# Side-chain choices in a minibinder for a STAS/SEC14 domain protein

The target is a STAS/SEC14 domain-containing protein from Cyanophyceae.

Target sequence: MSPLVESRQRAILLIEQLSQEKLPAVIQLLELLAEPVQKSSTSDEENRLLAIIQRRLPEEQQLRLNDLRHRCEWSQLTESEHAELIKFEDRVEELRVNRLASLIELAKLKDVDLMTLNQEISSSKESSRAA

Starting binder: SSEFERLDKIRKVRIVFRIFREMSDDEILSIISYLQKKGYSSDEAKEWVLAFVLGDEEKLYQFMDAIAKL

Predicted structure:
Amino acid sequence: MSPLVESRQRAILLIEQLSQEKLPAVIQLLELLAEPVQKSSTSDEENRLLAIIQRRLPEEQQLRLNDLRHRCEWSQLTESEHAELIKFEDRVEELRVNRLASLIELAKLKDVDLMTLNQEISSSKESSRAA
Amino acid sequence: SSEFERLDKIRKVRIVFRIFREMSDDEILSIISYLQKKGYSSDEAKEWVLAFVLGDEEKLYQFMDAIAKL
């Protein structure tokens, strides 16, 4: 067990042993000494944005879309299949726009260069898929 | 005429909209990153991206104008 984990566990035990009268003051002190609450709130927002950025059509739906697109190029779709393709393309466009908007917002939140962030996220996803 | 010019603007917006759909995400982000370095805010950049989905012709025209001033 790392020294940091042991220290955190000991701090939790000490907090549990504090009288109810003293607990608010200690919590206020801990909030002052800890990294800003914005960092914790920032971490939640970062995770939400990352989830949107990584969102993709389920594999089955992607395969169906690929088939519809291919047959559309050869004029082999029924009227119903054309309507289905239009709905798929609307969803893909929404996912794309949400992804791009989320990348822009994440770069703002982290105060980093947009292209650097995009490259880091794209490289991480590529490595994960390859692994 | 005024009507012809209005139709020409609509055609230009539709061309930009089609180009956005055909560009890679990396290409679009590269343009946005460059515009941000020229002083456009992240809020403006996000609105331009959303305008392509929403069909907001005025914002798409503003995007074209911003690119043309590069």

All structures and binding changes here are computed predictions, not laboratory measurements.

## Round 1: R21Y

Problem: How does R21Y, in the binder's first helix, compare with the starting design?

Solution: It probably matches it. Arg21 makes a backbone hydrogen bond to the target's Arg96, whereas tyrosine only grazes that residue and Glu89. Elsewhere, binder Phe52 gains contact with target Glu93. The starting design remains the running best.

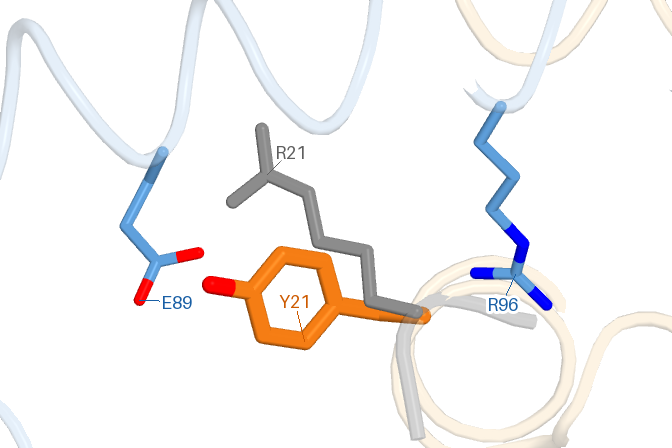
R21Y with the old binder laid onto the new pose: old side chain gray, new one orange, and target Glu89 and Arg96 blue. Only one of the repeated predictions is pictured each time, with dashes for its possible hydrogen bonds; only those that persist from model to model count as bonds in the text.

## Round 2: F52Y

Problem: What does F52Y, in the binder's third helix, do to affinity?

Solution: It raises predicted affinity greatly. Phe52 has no steady partner, but Tyr52 rests against target Glu93 and Val97, and binder Leu50 now meets target Ala101. A ring tipped with a hydroxyl plausibly suits a patch that is part nonpolar and part charged. F52Y is carried forward.

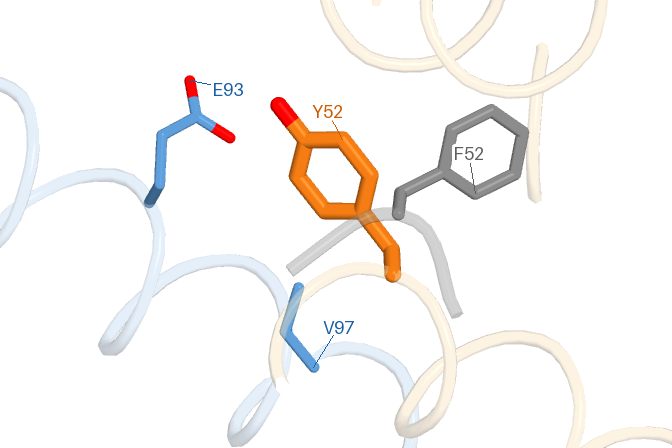
F52Y with target Glu93 and Val97.

## Round 3: L50W

Problem: Does L50W, in the same helix, leave binding intact?

Solution: No, it severely impairs predicted binding. Leu50 sits against the target's small Ala101, while tryptophan lies against Val97 and Asn98 instead. The double ring may be too bulky for the place leucine occupies. Leu50 stays.

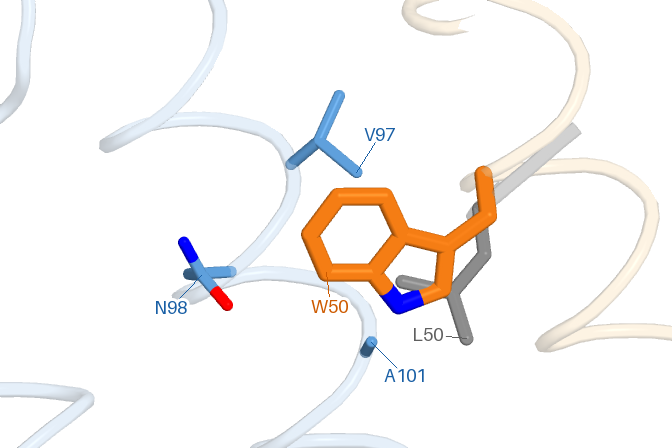
L50W with target Val97, Asn98 and Ala101.

## Round 4: M64G

Problem: How does M64G, in the binder's fourth helix, fare against the running best?

Solution: It probably outperforms it. Neither methionine nor glycine has a steady contact with the target, so the contacts do not explain the gain, and glycine ordinarily makes a helix less stable. M64G joins F52Y in the running best.

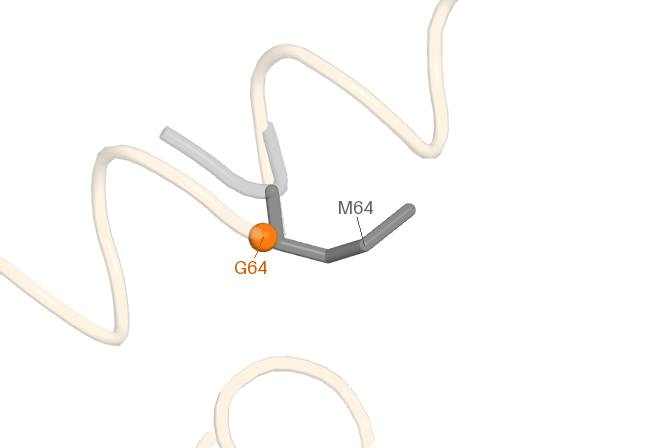
M64G, with no target residue close enough to draw.

## Round 5: K46L

Problem: What happens to affinity with K46L, in the binder's third helix?

Solution: It is predicted to fall. Lys46 touches target Ala101 and forms a salt bridge with Glu105. Leucine gives up the bridge and contacts target Leu32, Leu33, Ala101 and Ile104. Binder Ser33, Lys37 and Glu47 gain contacts, but binder Ile32 and Val49 lose packing. The gains apparently cannot repay the lost charge pair and disturbed fit, so Lys46 stays.

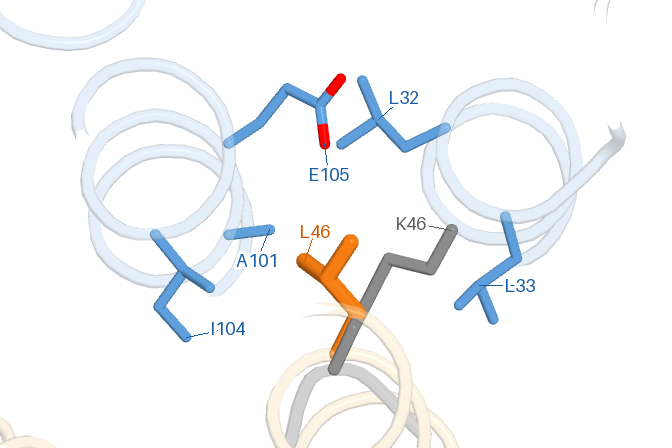
K46L with target Leu32, Leu33, Ala101, Ile104 and Glu105, the old binder laid onto the new pose.

## Round 6: D43E

Problem: Does binding hold up under D43E, early in the binder's third helix?

Solution: Yes, predicted binding is essentially untouched. Asp43 pairs with target Lys108 but also lies near the like-charged Glu105. Glutamate has no steady contact, so losing an attraction and a repulsion together may even out. Binder Ile28 also slips off target Leu100. The replacement is not kept.

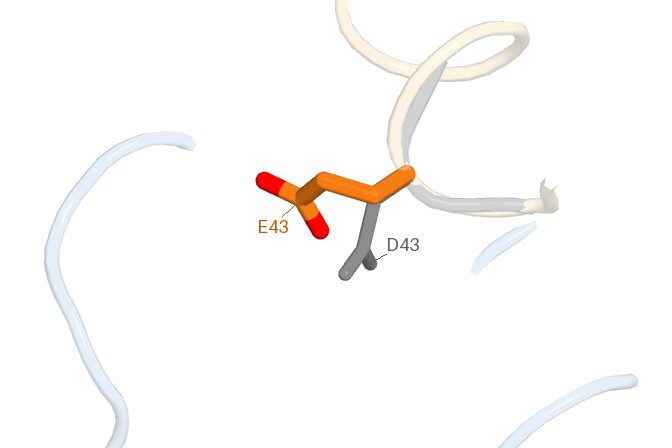
D43E, the old binder laid onto the new pose, with no target residue near enough to draw.

## Round 7: S42P

Problem: Where does S42P, near the start of that helix, stand against the running best?

Solution: Probably level with it. Serine and proline both lean on target Lys108. Proline is often tolerated in a helix's first turn, which may be why it costs nothing evident. Ser42 is retained.

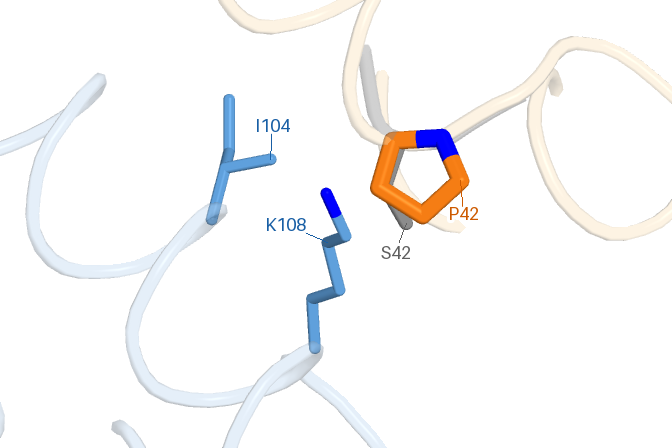
S42P with target Ile104 and Lys108.

## Round 8: D43N

Problem: What does D43N, which removes a charge from the binder, do to affinity?

Solution: It leaves predicted affinity about the same. A hydrogen bond to target Lys108 replaces the salt bridge, and the repulsion from Glu105 disappears. Together with D43E, this suggests that the bridge is dispensable when the repulsion goes too. Asp43 stays.

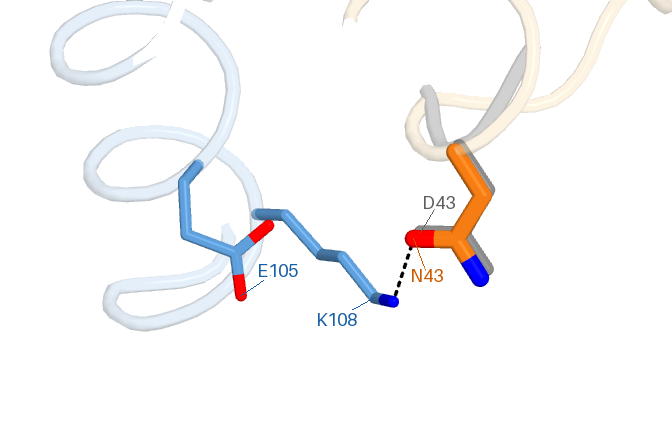
D43N with target Glu105 and Lys108.

## Round 9: I15F

Problem: Is binding preserved with I15F, in the binder's first helix?

Solution: Yes, it is expected to be much the same. Neither isoleucine nor the larger phenylalanine steadily engages the target. Binder Ile28 again loses contact with target Leu100, without apparent cost. The running best is unchanged.

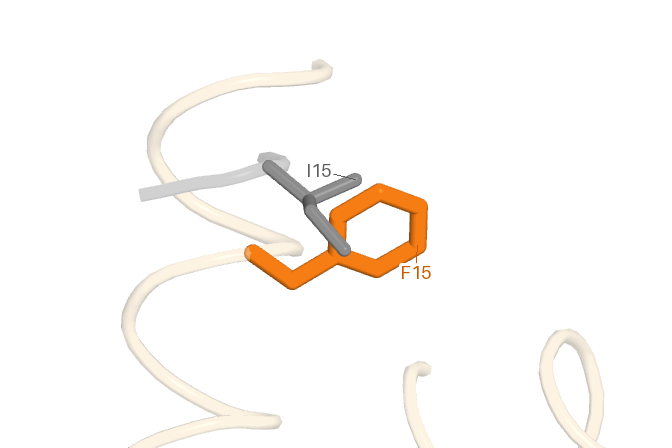
I15F, with no target residue close enough to show.

## Round 10: V49A

Problem: How does V49A, midway along the binder's third helix, compare with the running best?

Solution: It probably underperforms it by a wide margin. Val49 nestles against target Val97 and Leu100, while alanine scarcely reaches Val97. Binder Leu50 also loses target Ala101. Trimming the side chain likely leaves a hollow in the nonpolar center of the interface. Val49 stays.

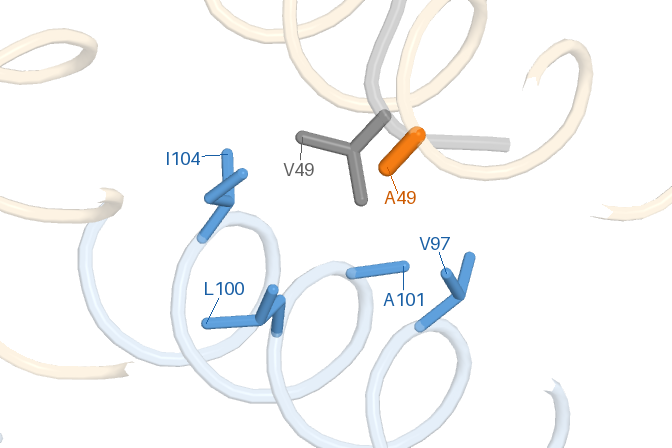
V49A with target Val97, Leu100, Ala101 and Ile104.

## Round 11: I28V

Problem: How does affinity respond to I28V, in the binder's second helix?

Solution: Computed affinity hardly moves. Ile28 rests on target Leu100, and the shorter valine only brushes Leu100 and Arg96. As rounds 6 and 9 also suggest, this contact seems to contribute little. The replacement is set aside.

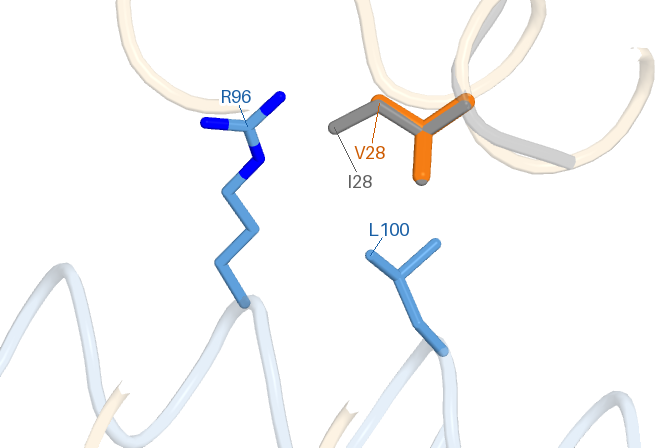
I28V with target Arg96 and Leu100.

## Round 12: V49R

Problem: Does V49R, back in the binder's third helix, leave binding intact?

Solution: No, predicted binding suffers badly. Valine fits against target Val97 and Leu100, but the arginine variant cannot be placed reliably on the target, so its contacts are unknown. A long, charged side chain presumably suits this nonpolar spot poorly. Val49 is retained.

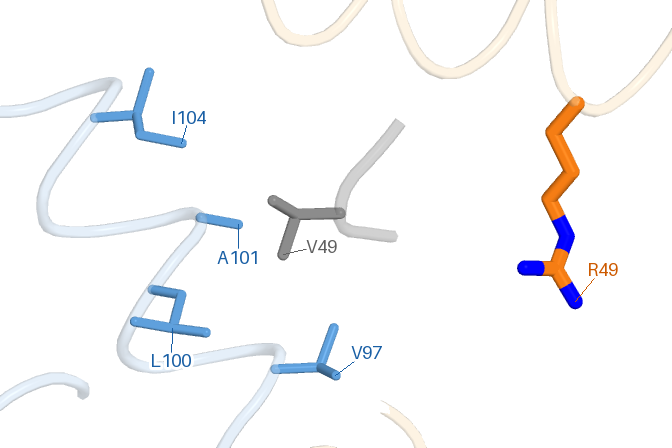
V49R laid onto the earlier design's pose, with target Val97, Leu100, Ala101 and Ile104.

## Round 13: F20E

Problem: How does F20E, in the binder's first helix, measure up to the running best?

Solution: It probably falls far short. Phe20 makes a backbone hydrogen bond to target Arg96, whereas glutamate holds no steady contact. The binder shifts: its Ser42 and Asp43 lose target Lys108, and its Leu50 takes over target Val97 from Val49. Since glutamate has the same backbone, the ring may matter by holding this part of the binder in position. Phe20 stays.

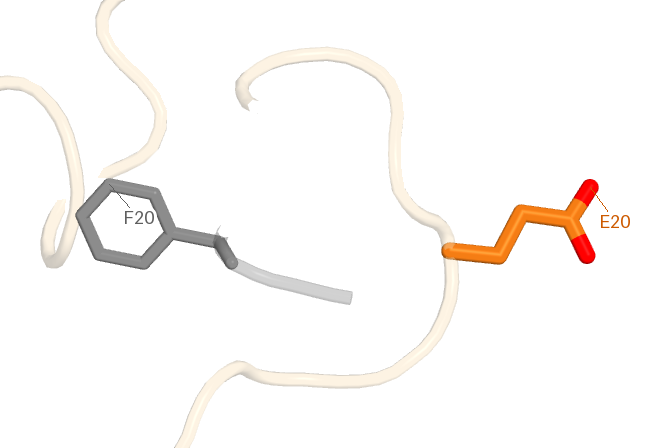
F20E, the old binder laid onto the new pose, with no target residue close enough to draw.

## Round 14: L29M

Problem: What does L29M, in the binder's second helix, do to affinity?

Solution: It reduces predicted affinity. Leu29 contacts target Leu100, Leu114 and Asn118. Methionine keeps both leucines but trades Asn118 for Leu103. Both side chains are nonpolar, so the difference may lie in leucine's compact, branched shape. Leu29 is kept.

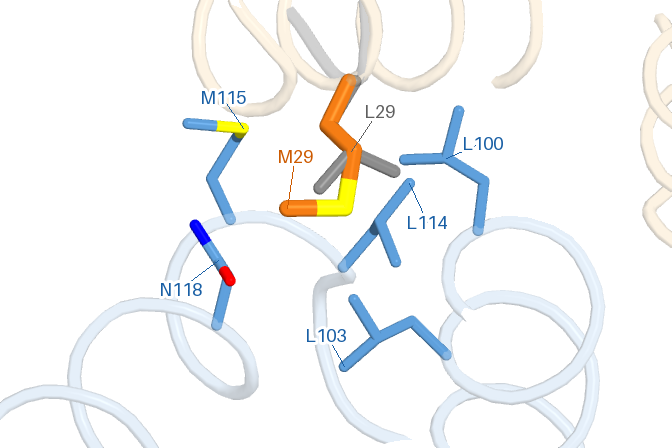
L29M with target Leu100, Leu103, Leu114, Met115 and Asn118.

## Round 15: S33N

Problem: Does binding withstand S33N, one turn further along that helix?

Solution: Yes, modelled binding is essentially unchanged. Ser33 touches target Met115, and asparagine reaches Leu114 as well. Binder Lys37 also gains a salt bridge to target Asp113, yet the added contacts bring no evident benefit. Ser33 stays.

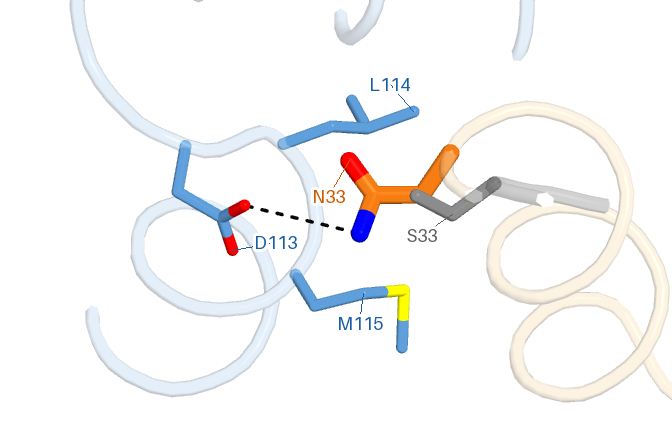
S33N with target Asp113, Leu114 and Met115.

## Round 16: Q36E

Problem: How does Q36E, late in the binder's second helix, compare with the running best?

Solution: It probably matches it. Glutamine and glutamate both merely skim target Ile104 and Leu114, so the new charge likely remains exposed to water. The replacement is not carried forward.

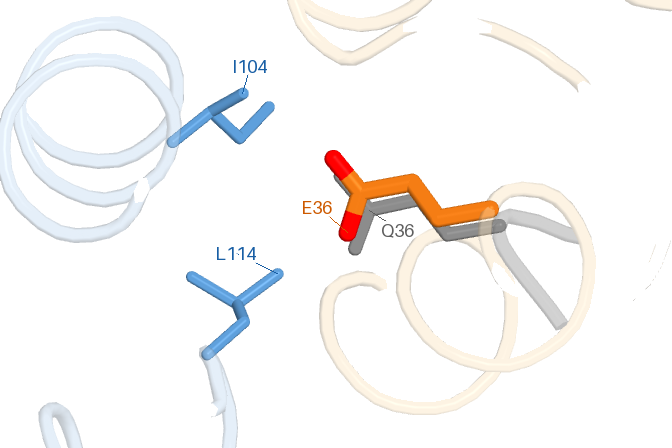
Q36E with target Ile104 and Leu114.

## Round 17: L29F

Problem: What becomes of affinity when L29F puts a ring in the same helix?

Solution: It is predicted to drop. Phenylalanine keeps leucine's target partners, Leu100, Leu114 and Asn118, and adds Leu103 and Ile104. Binder Val49 gains target Ala101, but binder Ile28 and Tyr52 lose target Leu100 and Val97, respectively. As with methionine, shape seems to count for more than reach. Leu29 stays.

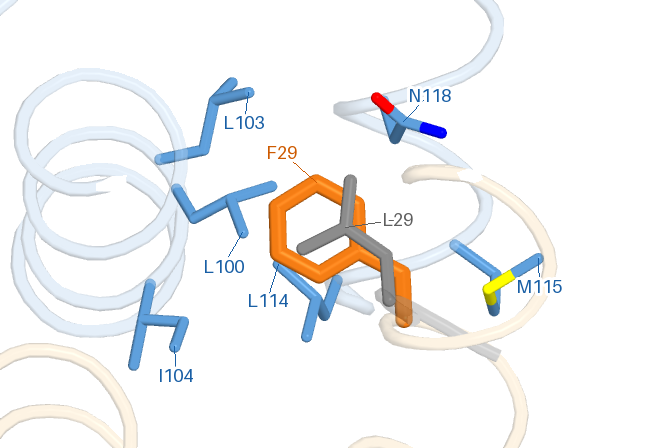
L29F with target Leu100, Leu103, Ile104, Leu114, Met115 and Asn118.

## Round 18: D65E

Problem: Does D65E, in the binder's fourth helix, leave binding intact?

Solution: Yes, predicted binding is about the same. The charge is conserved, and neither side chain has a lasting contact with the target. Asp65 is retained.

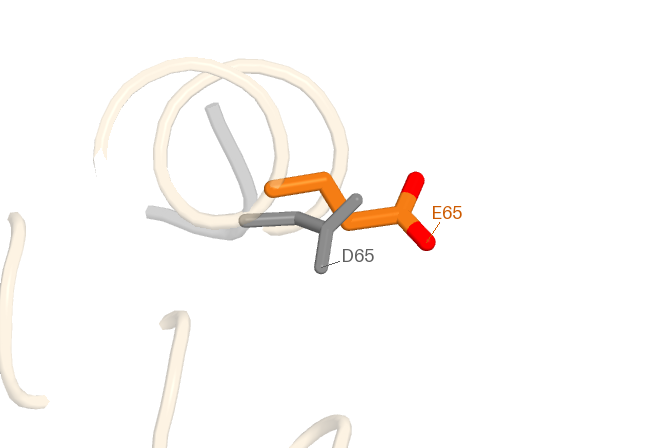
D65E, with no target residue near enough to show.

## The overall best: F52Y+M64G

The best design of the series carries F52Y+M64G. It is predicted to bind far better than the starting design, and its interface is modelled with confidence.

Final binder: SSEFERLDKIRKVRIVFRIFREMSDDEILSIISYLQKKGYSSDEAKEWVLAYVLGDEEKLYQFGDAIAKL

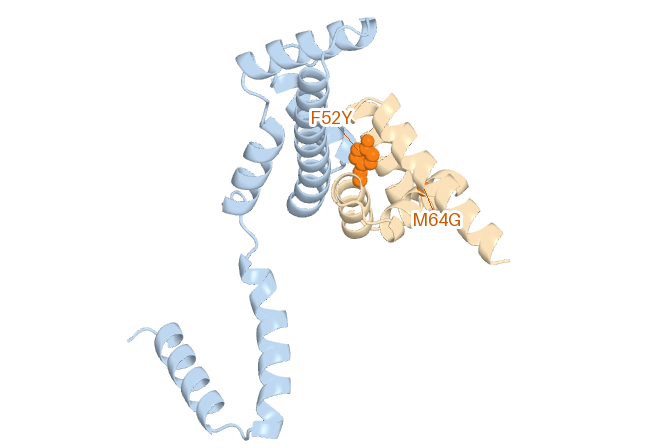
The whole final complex, target pale blue and binder pale orange, with F52Y+M64G marked by orange spheres.

## What this target wants from a binder

The predictions favor closely fitted nonpolar side chains, on the binder's second and third helices, against the target's Val97, Leu100, Ala101, Ile104 and Leu114. Among the residues tried, that means leucine at binder positions 29 and 50, valine at 49, and tyrosine at 52, where the patch meets target Glu93. They also favor phenylalanine at binder position 20 and, for reasons the contacts do not reveal, glycine at 64.

Around that center, they favor a positive side chain at binder position 46, facing target Glu105. Binder Asp25 forms modelled salt bridges with target Arg96 and Arg99, though no round tests their worth. Binder positions 15, 21, 28, 33, 36, 42, 43 and 65 tolerate the replacements tried.

The predictions argue against shrinking or charging the binder's Val49, putting tryptophan at 50, using methionine or phenylalanine at 29, placing glutamate at 20, or trading Lys46 for leucine.